Interviewer: What is the target?

Designer: A dual specificity protein phosphatase family protein from Chromatiaceae, possibly just one domain of it. The site combines largely nonpolar loop and helix surface with several positively charged side chains.

Interviewer: The target sequence is: MAIDFITDQVAVGAREDALSADALAEAGIDFVLSLVLDMETPGVRQVRLEVRDREPLSTWTMARAVELIAAEVDAGRRVLVHCHMGLSRSPAIVLCYLRERCGMTMRDALRALKQARPQSMPHPALLASIIGYYDGAPSDLQPAPGRAASAREGMAP

The starting binder, a 64-residue minibinder, is: MTLKERLLKVYLDSEKEIKKKGIKDEKEKFEVSKKKAEELYKEIEDNMEDYEKFMKKEGKKKKQ

Backbone model:
């Protein structure tokens, strides 16, 4: 099976998994976060958030992705995060979720990904961005970071 | 060298190889990056338990 759950509610997969109504139904996926722009999921609610592979992530993209995933998880829904091959970008985004919402260290989050989806590996540029975000600036003392964080992180770099 | 700096070096080295060899296929680009990164990622995995033991010892001595 190409859809692999990293937590009970958050899974990683490829573009072909997100296009398969049967795969989505079998995994009980209620929501799809697509990191690519050129497809629509069959009969499952989708949000698109483009992430380019082999390039650093912006702090805005990491924060937005976690906000989207967390909102669905908090509502009791199962989430698929996918990119083209499910090998680099979607594992990287789920790492952000594991770090921020599950309280995992980077090492534990990488281990959880490898155990659940051993063929995957977040690209070094993505991982470097994630380490910089969570380990280089742990708390930036923002009282309400999720809504309208554009005043702080939504500015173009 | 920090872990972030080591990761960025691997990224730059893999991009240089991709460009030098003219690799266009996305799966092949992934394999280049994975091959250059695999030793570093293995170091992270292998040192997880030892690093946790070290941090516990330092925490007891430093209390911080």
């Amino acid at each position: 099976m190409a859809i692999d759950f990293i937590t009970d509610q958050v899974a990683v997969g490829a573009r072909e998994d997100a296009l398969s109504a049967d795969a989505l139904a079998e995994a009980g996926i209620d929501f799809v976060l697509s990191l690519v722009l050129d497809m629509e999921t069959p009969g499952v609610r989708q949000v698109r958030l483009e992430v380019r592979d082999r390039e650093p992530l912006s702090t805005w993209t990491m924060a937005r992705a976690v906000e989207l995933i967390a909102a669905e998880v908090d509502a009791g829904r199962r989430v698929l995060v996918h990119c083209h091959m499910g090998l680099s970008r979607s594992p990287a985004i789920v790492l952000c979720y594991l770090r921020e919402r599950c309280g995992m260290t980077m090492r534990d989050a990488l281990r959880a990904l490898k155990q659940a989806r051993p063929q995957s590996m977040p690209h070094p540029a993505l991982l470097a961005s994630i380490i910089g975000y969570y380990d280089g600036a742990p708390s930036d003392l923002q009282p309400a970071p999720g809504r309208a964080a554009s005043a702080r992180e939504g500015m173009a770099p | 060298m920090t872990l972030k700096e080591r990761l960025l070096k691997v990224y730059l080295d893999s991009e240089k190889e991709i460009k030098k060899k003219g690799i266009k296929d996305e799966k092949e680009k992934f394999e280049v990056s994975k091959k250059k990164a695999e030793e570093l990622y293995k170091e992270i995995e292998d040192n997880m338990e030892d690093y946790e033991k070290f941090m516990k010892k330092e925490g007891k001595k430093k209390k911080q």

What are the answers based on?

Designer: Every structure is modelled and every binding outcome predicted, not measured. Each round compares an edit with the parent, the best design so far.

Interviewer: Is tyrosine in place of the binder's Ser33 likely to strengthen binding?

Designer: No, it probably weakens it greatly. Ser33, on the second helix, hydrogen-bonds to target His123. The variant has no reliable pose, perhaps because a ring cannot fit where that small hydroxyl sits.

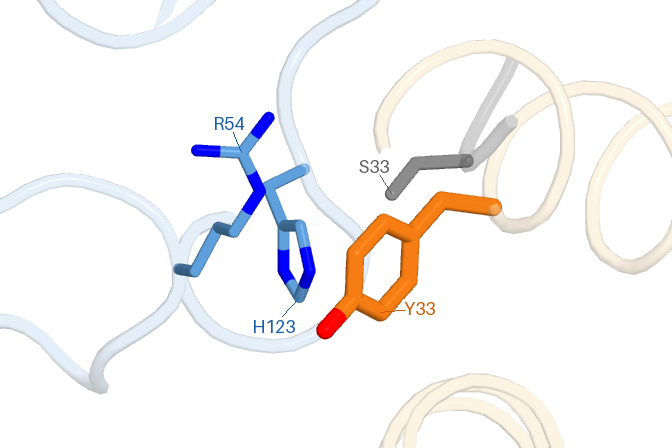
Tyrosine in place of Ser33 near Arg54 and His123, with the old side chain gray, the new orange and target residues blue. Only one of the repeated predictions is pictured each time, with dashes for its possible hydrogen bonds; the text follows the consensus of the predictions, so the two can differ.

Interviewer: Is the variant with methionine in place of Ile18 predicted to gain or lose affinity?

Designer: It likely loses a great deal. Ile18, on the first helix, only grazes target Arg54, so its contacts don't explain why the modelled complex becomes uncertain.

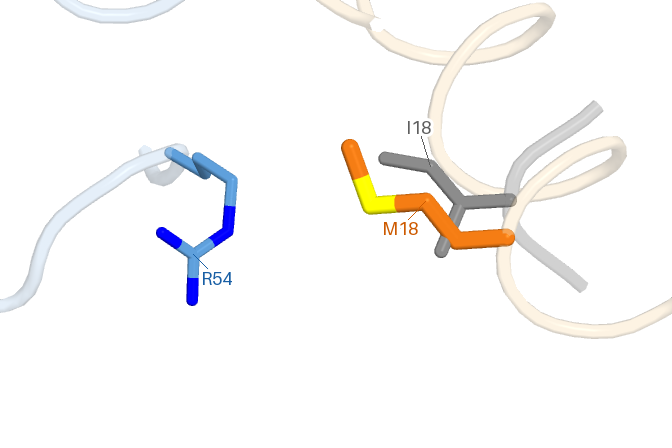
Methionine in place of Ile18, with target Arg54.

Interviewer: What is leucine in place of Tyr11 expected to do to the grip?

Designer: It is predicted to weaken it sharply. Tyr11, on the first helix, rests against target His123 and Ala125. Leucine yields no dependable pose; its branched shape may suit this spot poorly.

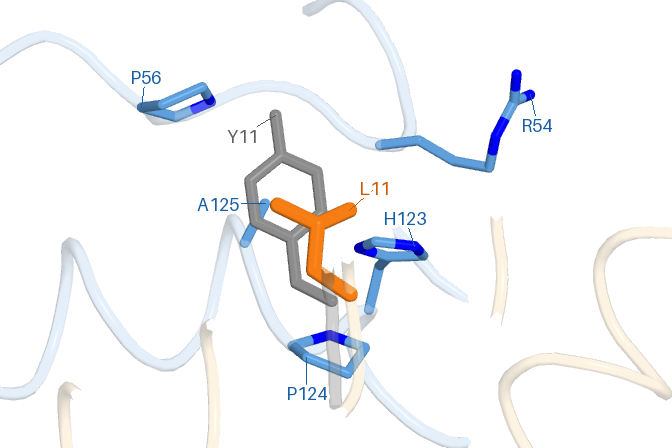
Leucine in place of Tyr11, with target His123, Pro124 and Ala125.

Interviewer: Is methionine in place of Leu7 beneficial, detrimental or neutral?

Designer: Strongly detrimental, by prediction. Leu7 nestles against target Pro124, Leu127 and Ala128. Methionine is also nonpolar, yet the binder finds no clear placement, suggesting that this patch needs leucine's shape too.

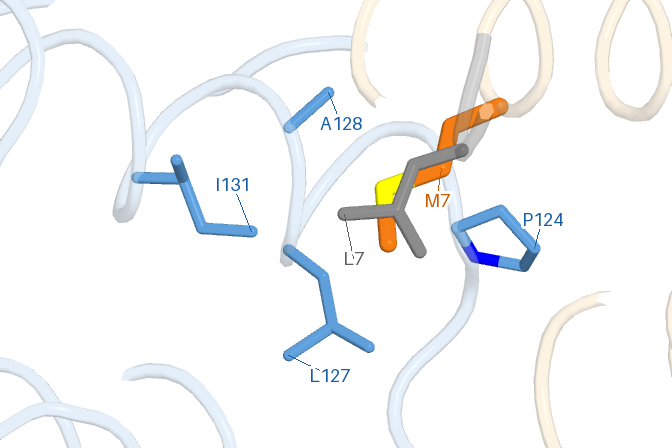
Methionine in place of Leu7, with target Pro124, Leu127, Ala128 and Ile131.

Interviewer: Is tryptophan in place of Glu26 likely to improve binding?

Designer: No, it probably makes it much weaker. Glu26, on the second helix, forms a salt bridge with target Arg54. Tryptophan removes the charge and adds bulk, and either could explain the unresolved pose.

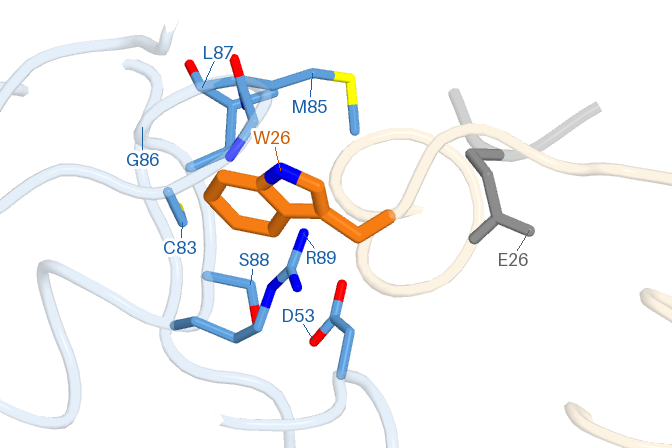
Tryptophan in place of Glu26, overlaid on the parent's pose, with target residues Cys83 through Arg89.

Interviewer: Is tyrosine in place of Ile44 predicted to raise or lower affinity?

Designer: It is expected to lower it substantially. Ile44 just brushes target Leu110. No trustworthy pose emerges with tyrosine, and so faint a contact leaves the cause unclear.

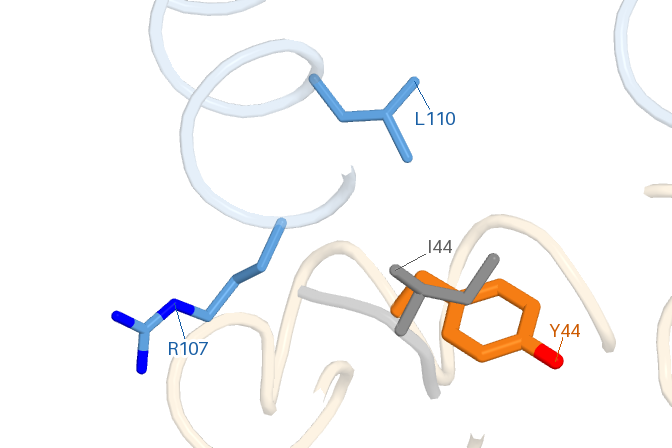
Tyrosine in place of Ile44, with target Arg107 and Leu110.

Interviewer: Does histidine in place of Ser14 tighten or loosen the modelled grip?

Designer: It is expected to loosen it severely. Ser14 has no lasting target contact to lose, yet the variant cannot be placed reliably. Crowding by the ring is only a guess.

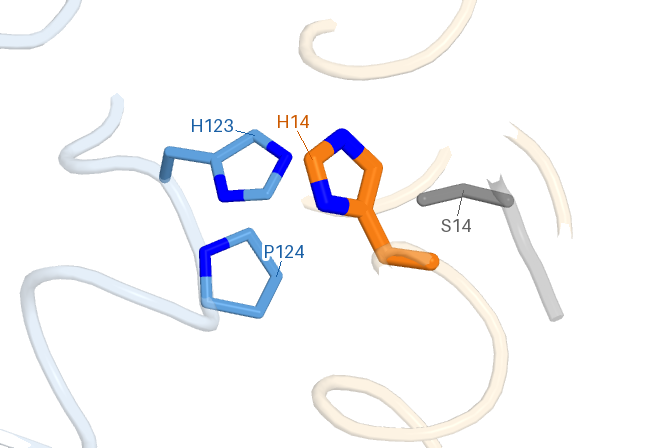
Histidine in place of Ser14, overlaid on the parent's pose, with target His123 and Pro124.

Interviewer: How would you label valine in place of Glu26?

Designer: Highly detrimental in the predictions. The pose is again uncertain. Small valine and large tryptophan both remove the charge that pairs with target Arg54, so that salt bridge plausibly matters in this parent.

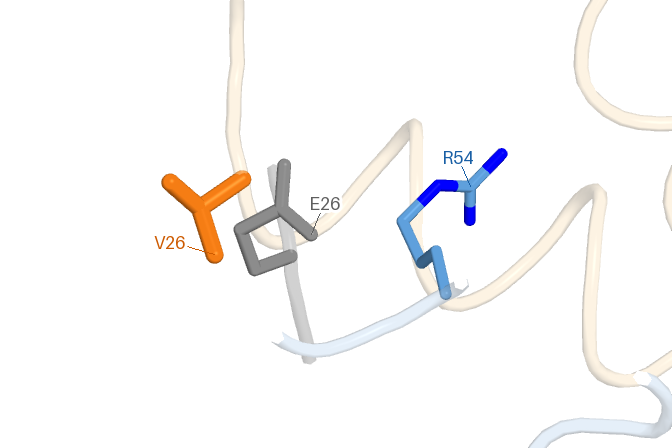
Valine in place of Glu26, with target Arg54.

Interviewer: Is methionine in place of Glu45 likely to strengthen binding?

Designer: Yes, likely by a lot. Glu45, on the second helix, lies against target Lys114 and forms a salt bridge with it. Methionine gives up that bridge but packs against Leu110, Arg111 and Lys114, with backbone hydrogen bonds involving Arg107 and Arg111. Binder Tyr41 also gains packing on target Pro122, and Ile44 on Leu110. Covering leucine and the greasy stems of basic side chains seems worth more than an exposed charge pair. This becomes the parent.

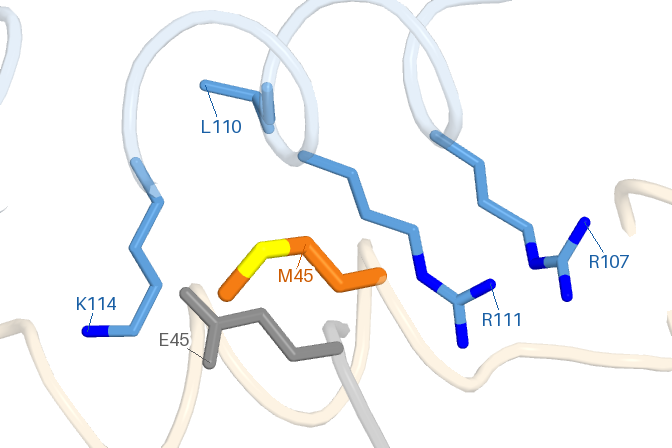
Methionine in place of Glu45, with target Arg107, Leu110, Arg111 and Lys114.

Interviewer: Is the variant with glutamine in place of Glu15 expected to gain or lose affinity?

Designer: It likely loses heavily. Glu15, on the first helix, pairs with target Arg54. Glutamine is similar in size but uncharged, and gives no convincing pose, though one substitution cannot establish charge as the cause.

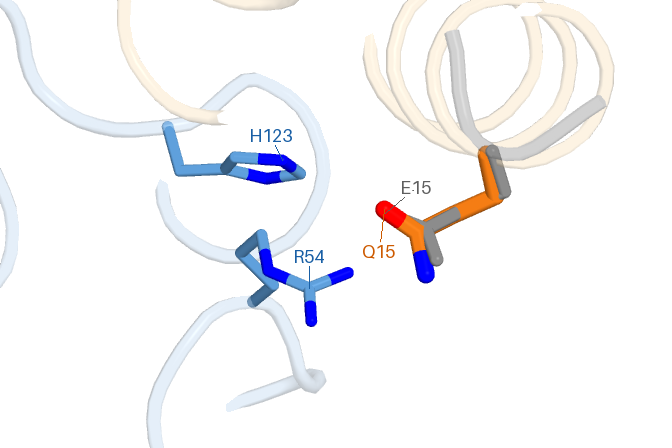
Glutamine in place of Glu15, overlaid on the parent's pose, with target Arg54 and His123.

Interviewer: How does tryptophan in place of Tyr41 affect the computed grip?

Designer: It is predicted to weaken it drastically. Tyr41 touches target Met121, Pro122, Pro124 and Leu127, and hydrogen-bonds to the Pro122 backbone. Tryptophan is larger and lacks the hydroxyl, which may explain why no definite pose remains.

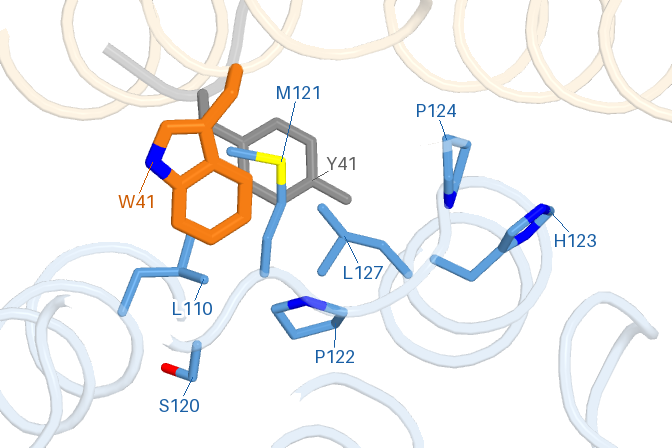
Tryptophan in place of Tyr41, with target Met121, Pro122, Pro124 and Leu127.

Interviewer: Is leucine in place of Phe30 helpful, harmful or neutral?

Designer: Very harmful, as computed. Phe30, on the second helix, spans target Leu87, Ser88, Ser120 and Met121. Leucine leaves the pose in doubt, possibly because it cannot bridge those loops as the ring does.

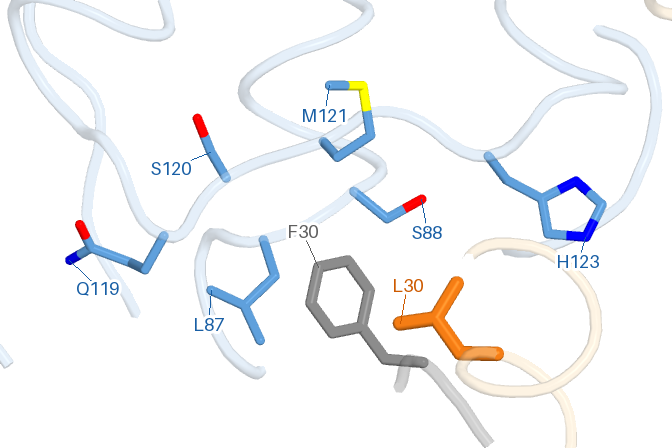
Leucine in place of Phe30, with target Leu87, Ser88, Ser120 and Met121.

Interviewer: Is serine in place of Tyr11 likely to strengthen binding?

Designer: Yes, likely. Tyrosine meets target His123 and Ala125, whereas serine meets Pro124 and Ala125, and binder Phe30 loses touch with target Ser88. A small side chain may let the helix settle by the proline in a way leucine cannot, although leucine was tried in a different parent. Serine is carried forward alongside Met45.

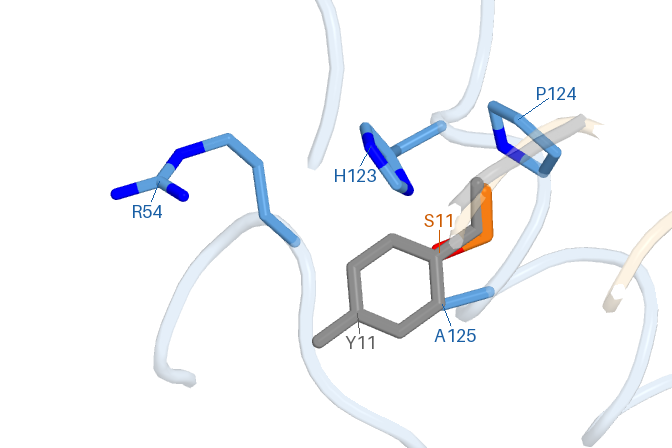
Serine in place of Tyr11, with target His123, Pro124 and Ala125.

Interviewer: Is alanine in place of Lys27 predicted to raise or lower affinity?

Designer: Likely neither; the predicted affinity holds. Lys27 leans on target Met85 and Leu87, while alanine hardly reaches Met85 and the binder shifts. That packing appears dispensable, but the parent stays.

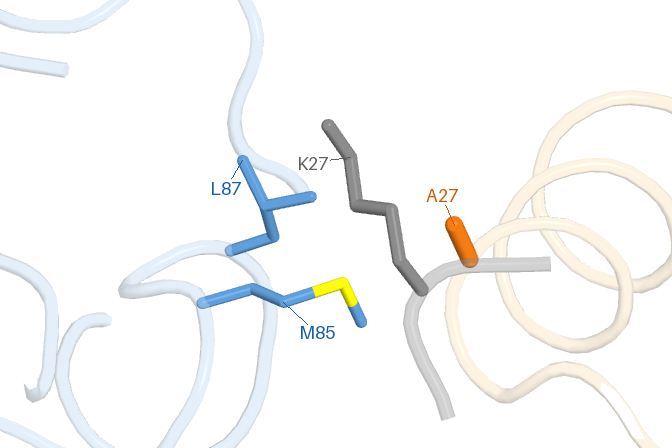
Alanine in place of Lys27, with target Met85 and Leu87.

Interviewer: Does methionine in place of Phe30 weaken or strengthen the modelled grip?

Designer: It is expected to weaken it greatly. Phe30 links target Leu87 and Met121, whereas methionine contacts Met85 and Leu87. The binder moves, its Lys27 losing Leu87 and its Ala37 losing Met121. Together with the leucine result, this suggests the aromatic ring anchors the helix.

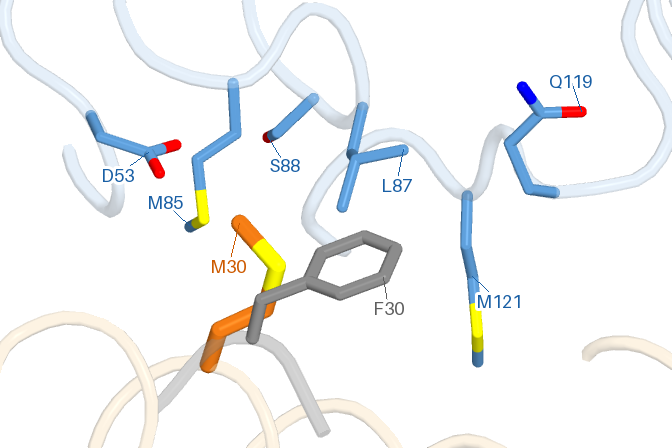
Methionine in place of Phe30, with target Met85, Leu87 and Met121.

Interviewer: Which label fits arginine in place of Glu15?

Designer: Neutral, by prediction, so the parent stays. Glutamate's packing and salt bridge with target Arg54 disappear, and arginine finds no steady partner. The pose shifts, and binder Ala37 leaves target Met121. The bridge thus seems nonessential here. The contacts don't explain why glutamine fared so much worse, though its parent still had Tyr11.

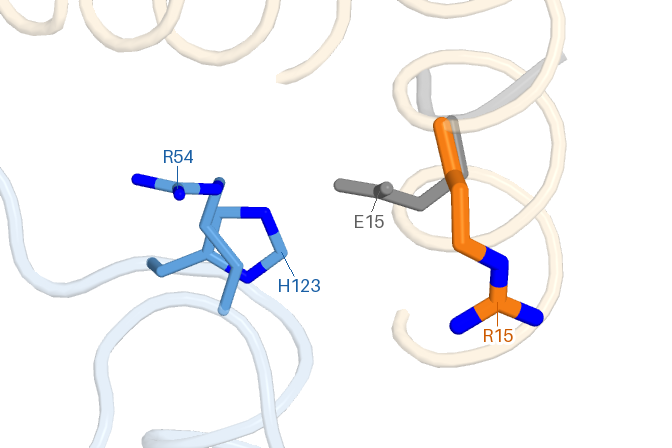
Arginine in place of Glu15, with target Arg54 and His123.

Interviewer: Which design is best overall?

Designer: The one with methionine in place of Glu45 and serine in place of Tyr11. It is predicted to bind far better than the start, with a confidently modelled interface.

Its sequence is: MTLKERLLKVSLDSEKEIKKKGIKDEKEKFEVSKKKAEELYKEIMDNMEDYEKFMKKEGKKKKQ

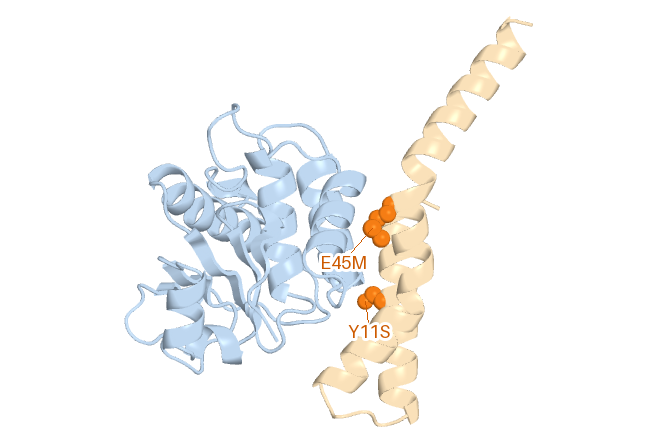
The final complex, with the target pale blue, the binder pale orange, and Ser11 and Met45 as orange spheres.

Interviewer: What does this target want from a binder?

Designer: The predictions favor close nonpolar packing with well-matched shapes. On the binder's first helix, that means leucine at 7 against target Pro124, Leu127 and Ala128, and a small serine at 11. On the second, it means phenylalanine at 30 across target Leu87 and Met121, serine at 33 bonding to His123, tyrosine at 41 bonding to the Pro122 backbone, and methionine at 45 against Leu110 and Arg111.

They disfavor bulky rings at binder positions 14, 33 and 44, tryptophan at 41, and even conservative swaps at 7, 18 and 30. Position 27 tolerates alanine. Charge near target Arg54 is less clear: Glu26 resists replacement in the starting design but lacks its salt bridge in the final model, and position 15 accepts arginine in one parent but not glutamine in another.